# Fitting a nanobody to a clostridial FeoA protein

How can a binder cover a surface where charged and hydrophobic side chains lie together? Burying hydrophobic groups is generally favorable, but taking a charge out of water is costly unless it finds a partner. This site on a FeoA family protein from an unclassified Clostridium poses that problem, with basic helices and acidic loops beside partly hydrophobic strands.

Target: MIPITFMEEGKRVKIKDIKIDDKFSKRINEMGISKGSLVEIIKNDGDYMILGVSGSRFAISKMMAQKILSE

Starting nanobody: QVQLQESGGGLVQAGGSLRLSCAVSGSGLKIIEAGWYRQAPGKQREFVASIIGDVFTSYRDSVKGRFTISRDNAKNTVYLQMNSLKPEDTAVYYCNAEVRILSRGPGSYDYWGQGTQVTVSS

This is the structural model for those sequences.
């Protein structure tokens, strides 16, 4: 399992696991991201990423993104 | 020391407005992400709004169109403009910030304020 922070822009990844904790779980769930979700890596540079989820785009900090794992 | 101090809470009638402020104090810091969460009695803390950088905002569905998060980088202050308030918005509102402390290297850390009460009467 690999954090999505290592995934190249343009890649579509299936979420295998989300690690920890009550704050990040609540924030991530509001974005519609859970185990099994298909997520597109739209931007991956600097201090944050932009993800595509079900036709919507969300920004996420690298600290939070490191807790999201794919294959 | 990084500290977050909320202000601007209070009692307001339904349909009214409040502006919450969160002053982030400390030297040599960069705010990566800031946000607002809220907790009503007997309920779990829930996400309200967040901002990454200056422009990437996210909102809980129930507050979209009514609440606006913003920040003033010169003052290291984060705001939540709350319009068209409803009794269901009654909660303690907590400021959260993910902060990079330049003297500690590239990592970042989460900080939370003490909370400010917002009460919306019908």
């Amino acid at each position: 399992m690999i954090p999505i922070t290592f995934m190249e822009e343009g890649k579509r990844v299936k979420i295998k696991d989300i690690k920890i904790d009550d704050k990040f779980s609540k924030r991530i769930n509001e974005m519609g991201i859970s185990k099994g979700s298909l997520v597109e890596i739209i931007k991956n540079d600097g201090d944050y990423m932009i993800l595509g989820v079900s036709g919507s785009r969300f920004a996420i900090s690298k600290m939070m993104a490191q807790k999201i794992l794919s294959e | 020391q990084v500290q977050l101090q909320e202000s601007g809470g209070g009692l307001v009638q339904a349909g009214g407005s409040l502006r919450l402020s969160c002053a982030v104090s400390g030297s040599g810091l960069k705010i990566i992400e800031a946000g607002w969460y809220r907790q009503a009695p007997g309920k779990q803390r829930e996400f309200v709004a967040s901002i990454i950088g200056d422009v990437f905002t996210s909102y809980r569905d129930s507050v979209k169109g009514r609440f606006t998060i913003s920040r003033d980088n010169a003052k290291n202050t984060v705001y939540l403009q709350m319009n068209s308030l409803k009794p269901e918005d009654t909660a303690v509102y907590y400021c959260n910030a993910e902060v990079r402390i330049l003297s500690r290297g590239p990592g970042s850390y989460d900080y939370w304020g003490q909370g400010t009460q917002v009460t919306v009467s019908s």

All structures and binding outcomes here are predicted, and none is measured. Numbering is sequential rather than by an antibody scheme, and residues belong to the nanobody unless marked as the target's. Each design is built on and compared with the running best, initially the starting nanobody.

## Design 1: E98L and S108Y

With E98L and S108Y in CDR3, predicted affinity decreases sharply. E98 hydrogen-bonds to target S61 and rests against target M63, which S108 only grazes. Leucine cannot make that hydrogen bond, a plausible cost, but the variant has no reliable modelled position and either replacement could be responsible.

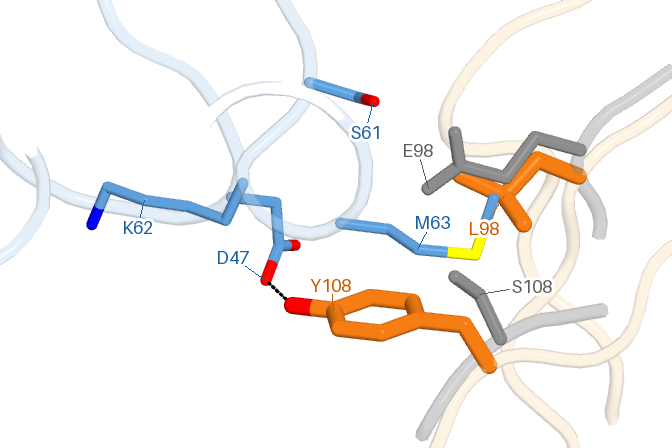
E98L and S108Y near target D47, S61, K62 and M63, with old side chains gray, new ones orange and target residues blue. The close-ups each come from a single predicted structure, whose polar contacts are dashed; some don't hold up in repeat predictions, and the text doesn't count them.

## Design 2: I32F and S58R

I32F in CDR1 with S58R in CDR2 is computed to be highly unfavorable. I32 lies against target D47, and S58 skims target R27. The new contacts are uncertain, though phenylalanine may crowd its neighbors and arginine may repel target R27.

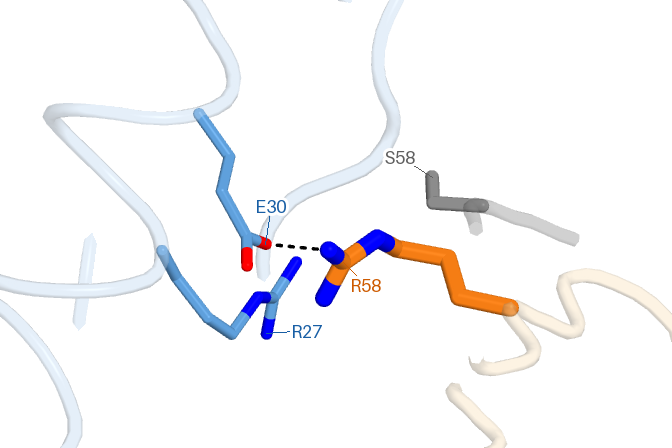
S58R near target R27 and E30.

## Design 3: F56Y and E98D

Computed binding goes down with F56Y in CDR2 and E98D in CDR3. F56 covers target Y48, I50 and A59, while E98 reaches target S61. Tyrosine adds a hydroxyl and aspartate shortens the acid's reach, but without a dependable model neither effect can be traced.

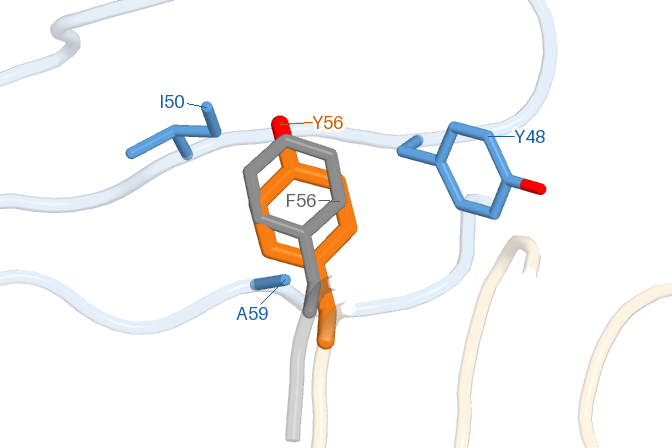
F56Y beside target Y48, I50 and A59.

## Design 4: E33Q and S58N

Together, E33Q in CDR1 and S58N in CDR2 are expected to hurt greatly. E33 forms a salt bridge with target R27, which S58 scarcely reaches. Glutamine has a similar shape but no charge, so losing the bridge is a possible cause, although the new arrangement is unresolved.

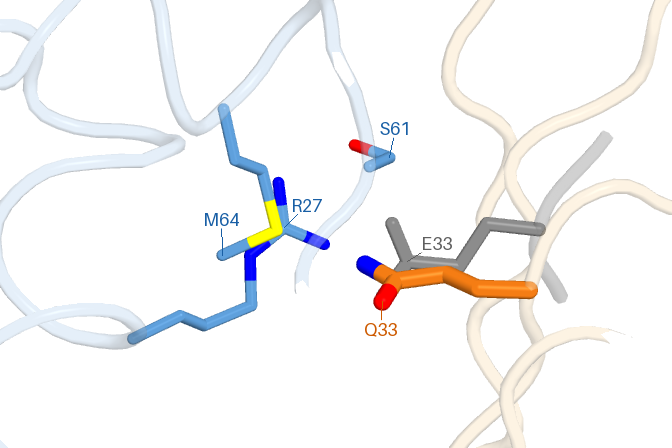
E33Q near target R27, S61 and M64.

## Design 5: S50E and D110S

S50E in CDR2 plus D110S in CDR3 is predicted to destabilize the complex. S50 hydrogen-bonds to target R27, while D110 pairs with target K23 and contacts target M63. The variant cannot be placed reliably. Glutamate may be too long for position 50, and serine at 110 cannot supply a salt bridge.

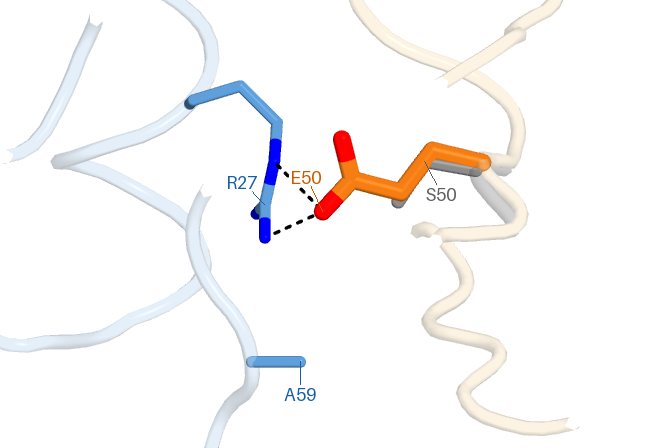
S50E beside target R27 and A59.

## Design 6: I32L and S50G

After I32L in CDR1 and S50G in CDR2, computed binding goes down steeply. Leucine shifts the branch of the side chain that meets target D47, and glycine removes the hydroxyl near target R27. Either might loosen the fit, but the modelled geometry is too uncertain to tell.

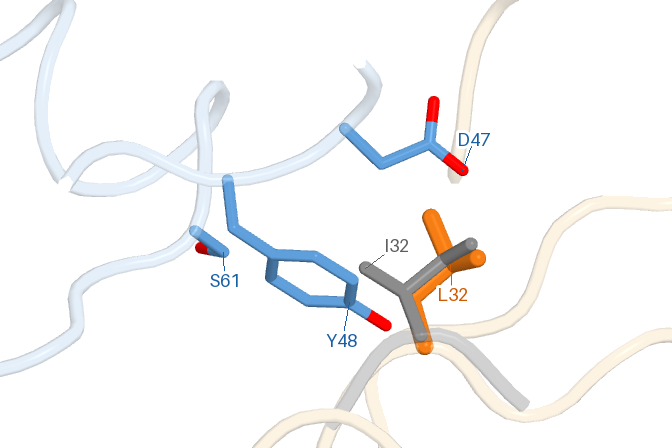
I32L near target D47, Y48 and S61.

## Design 7: F56Y and S108D

With F56Y in CDR2 and S108D in CDR3, predicted affinity increases greatly, and both carry forward in the new running best. Local contacts explain little: Y56 still covers target Y48, I50 and A59, and D108, like serine, only grazes target M63.

Elsewhere, E33 settles against target S61, framework Y37 gains a hydrogen bond to target R27, and E98 gains a salt bridge to target K23, although N96 loses its packing there. Better pairing of these basic residues may explain the gain, which cannot be assigned to either replacement alone.

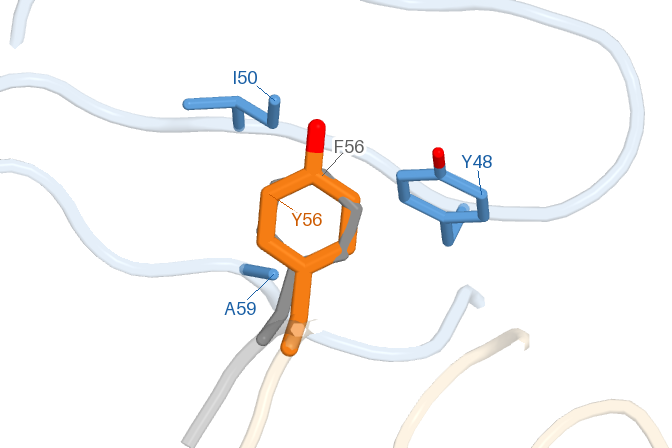
F56Y with target Y48, I50 and A59.

## Design 8: K30H and I52D

K30H in CDR1 with I52D in CDR2 is predicted to destabilize the complex severely. K30 forms a salt bridge with target D47, and I52 nestles against target Y48, A59 and I60. No trustworthy arrangement emerges. Mostly neutral histidine probably weakens the bridge, while aspartate would bring a charge onto a hydrophobic patch.

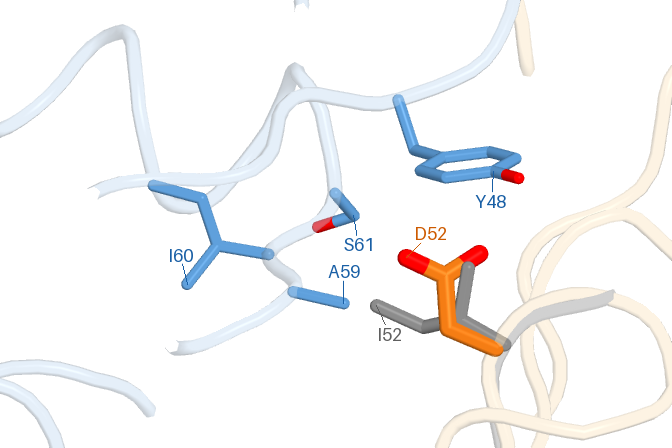
I52D laid onto the earlier design's pose, near target Y48, A59, I60 and S61.

## Design 9: S50A and R100N

The pair S50A in CDR2 and R100N in CDR3 is computed to be very unfavorable. Alanine loses the hydrogen bond to target R27. R100 bonds to the backbone of target G46 and pairs with target D47, whereas the shorter, neutral asparagine holds no lasting contact. Y37 also loses its bond to target R27, and I52 leaves target I60. New packing by F47 on target E30 and N96 on target K23 apparently cannot compensate.

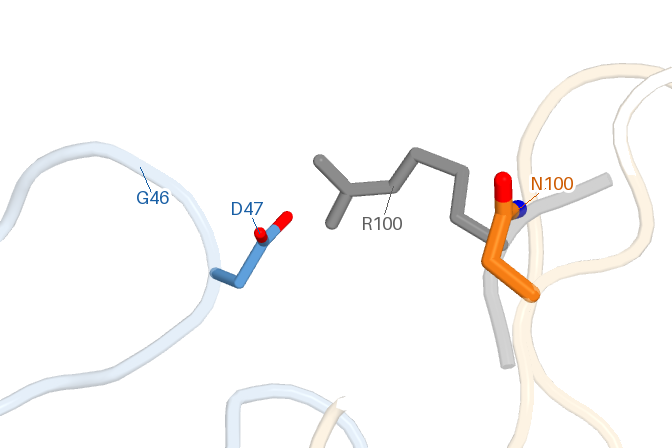
R100N near target G46 and D47.

## Design 10: A34V and V55R

Computed binding goes up with A34V in CDR1 and V55R in CDR2, and both join the running best. Neither position touches the target consistently before or after, and E33 loses its packing against target S61. The contacts do not explain this gain.

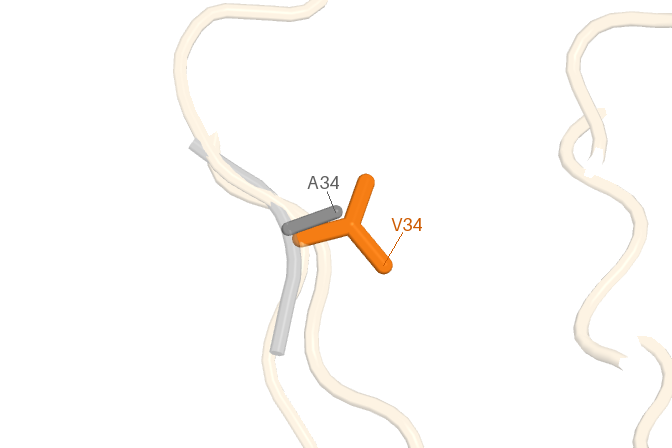
A34V, with no target residue close enough to draw.

## Design 11: G53L

G53L in CDR2 is expected to help, and it carries forward. Glycine makes no lasting contact, but leucine reaches target Y48, and E33 regains its packing against target S61. As the only replacement, leucine takes the credit, probably because it buries more of the aromatic ring.

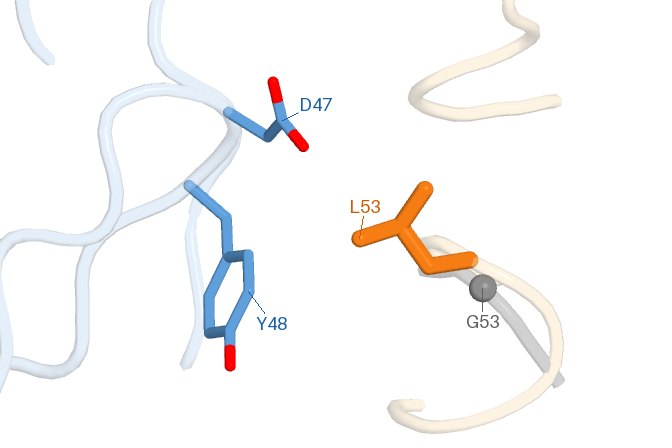
G53L beside target D47 and Y48.

## Design 12: I52V

With I52V in CDR2, predicted affinity decreases sharply. Isoleucine spans target Y48, A59 and I60, whereas valine, one carbon smaller, keeps only the first here. Hydrogen bonds from Y37 to target R27 and from R100 to target G46 also disappear, though R100 moves away from the like charge of target K62. A small trim may thus alter how the whole nanobody sits.

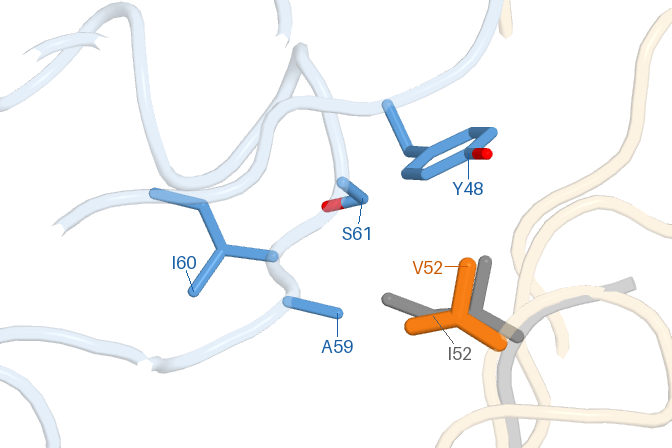
I52V near target Y48, A59, I60 and S61.

## Design 13: Y56F and Y109R

Y56F in CDR2 and Y109R in CDR3 leave predicted affinity about the same, so the running best stays. Either ring at 56 covers target Y48, I50 and A59, and either residue at 109 merely brushes target M63. Unless the replacements offset each other, the hydroxyl of Y56 seems dispensable.

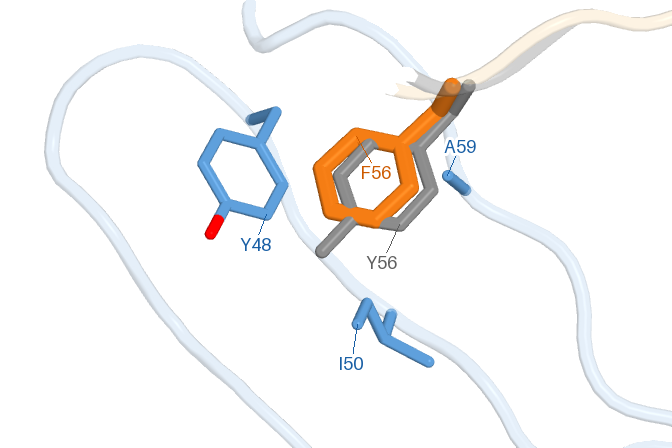
Y56F beside target Y48, I50 and A59.

## Design 14: I52W and Y56S

I52W and Y56S, both in CDR2, are expected to hurt badly. Between them, I52 and Y56 cover target Y48, I50, A59 and I60. Tryptophan may overfill one space while serine leaves the other bare, though the variant's placement is too doubtful to confirm this.

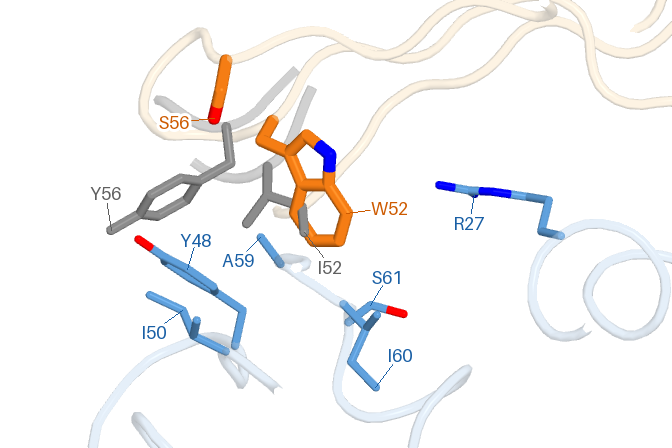
I52W and Y56S among target R27, Y48, I50, A59, I60 and S61.

## Design 15: I52V and D108F

Combining I52V in CDR2 with D108F in CDR3 is computed to be strongly unfavorable. Valine this time retains target Y48, A59 and I60. Phenylalanine presses against target D47, K62 and M63, where aspartate only skims the last two. Y37 again loses its bond to target R27, suggesting that valine's cost extends beyond local packing. The added ring does not rescue I52V, and its own effect is unclear.

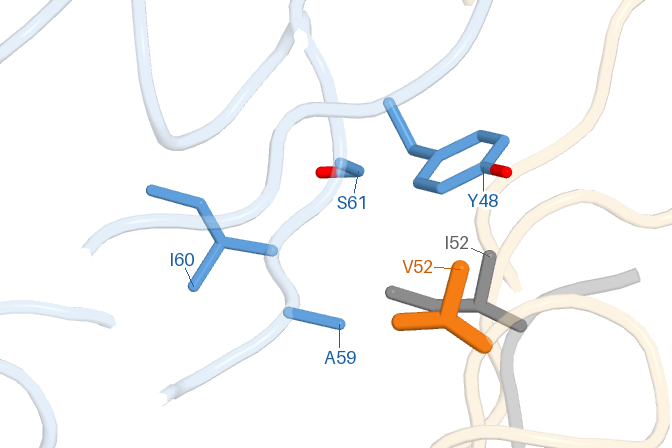
I52V with target Y48, A59, I60 and S61.

## Design 16: R100I and D110E

Computed binding goes down greatly with R100I and D110E in CDR3. Isoleucine gives up the hydrogen bond to target G46 and the salt bridge to target D47, while removing a like charge near target K62. E110 preserves the contacts with target K23 and M63, but E98 trades its bridge to target K23 for a backbone bond to target M63. As in design 9, losing arginine may matter, though neither design isolates it.

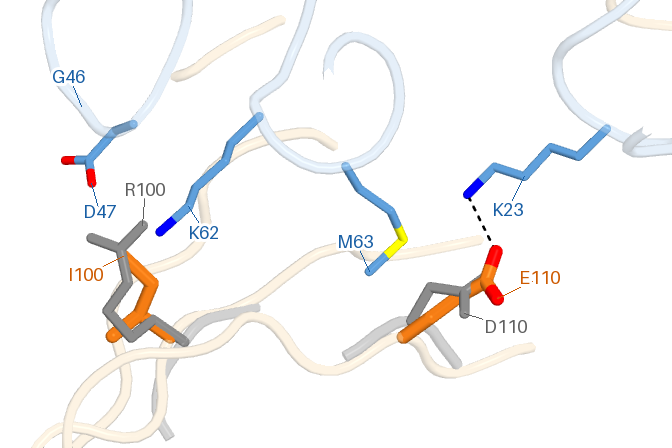
R100I and D110E near target K23, G46, D47, K62 and M63.

## Design 17: E98Q

E98Q in CDR3 is predicted to destabilize the complex. Glutamine keeps the hydrogen bond to target S61 and the contact with target M63, but loses the salt bridge and packing with target K23. N96 also loses its hydrogen bond to that lysine. Since size hardly changes, the negative charge appears to matter.

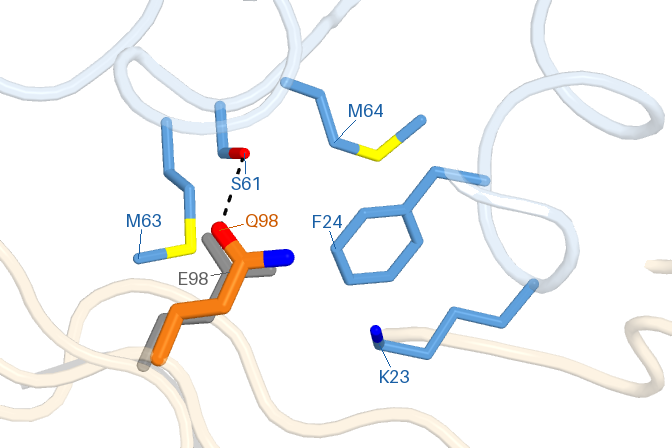
E98Q near target K23, F24, S61, M63 and M64.

## The resulting nanobody

The overall best is design 11, carrying A34V, G53L, V55R, F56Y and S108D. Its predicted affinity is far above the start's, and its interface is modelled with confidence.

Final sequence: QVQLQESGGGLVQAGGSLRLSCAVSGSGLKIIEVGWYRQAPGKQREFVASIILDRYTSYRDSVKGRFTISRDNAKNTVYLQMNSLKPEDTAVYYCNAEVRILSRGPGDYDYWGQGTQVTVSS

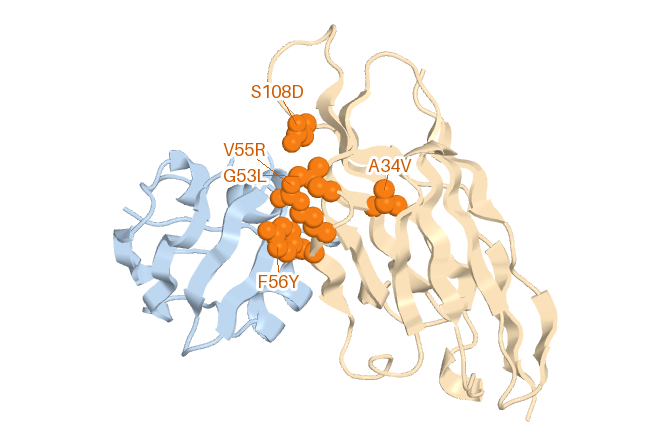
The final complex, with the target pale blue, the nanobody pale orange and side chains that differ from the start as orange spheres.

## What this target wants from a binder

The predictions favor closely fitted hydrophobic side chains over the target's strands: isoleucine at 52, leucine at 53, and tyrosine or phenylalanine at 56. Around this patch, they favor partners for the target's charges. Target K23 takes acidic E98 and D110, supported by N96 and the rings of Y37 and W112. Target R27 takes acidic E33, hydrogen bonds from Y37 and S50, and the ring of F47. Target D47 takes basic K30 and R100, with I32 alongside.

The clearest things to avoid are shortening I52 and neutralizing E98, each computed to be unfavorable alone. Paired replacements also caution, less decisively, against charge or great bulk at 52, losing the ring at 56, and removing the polar partners of target R27 and D47.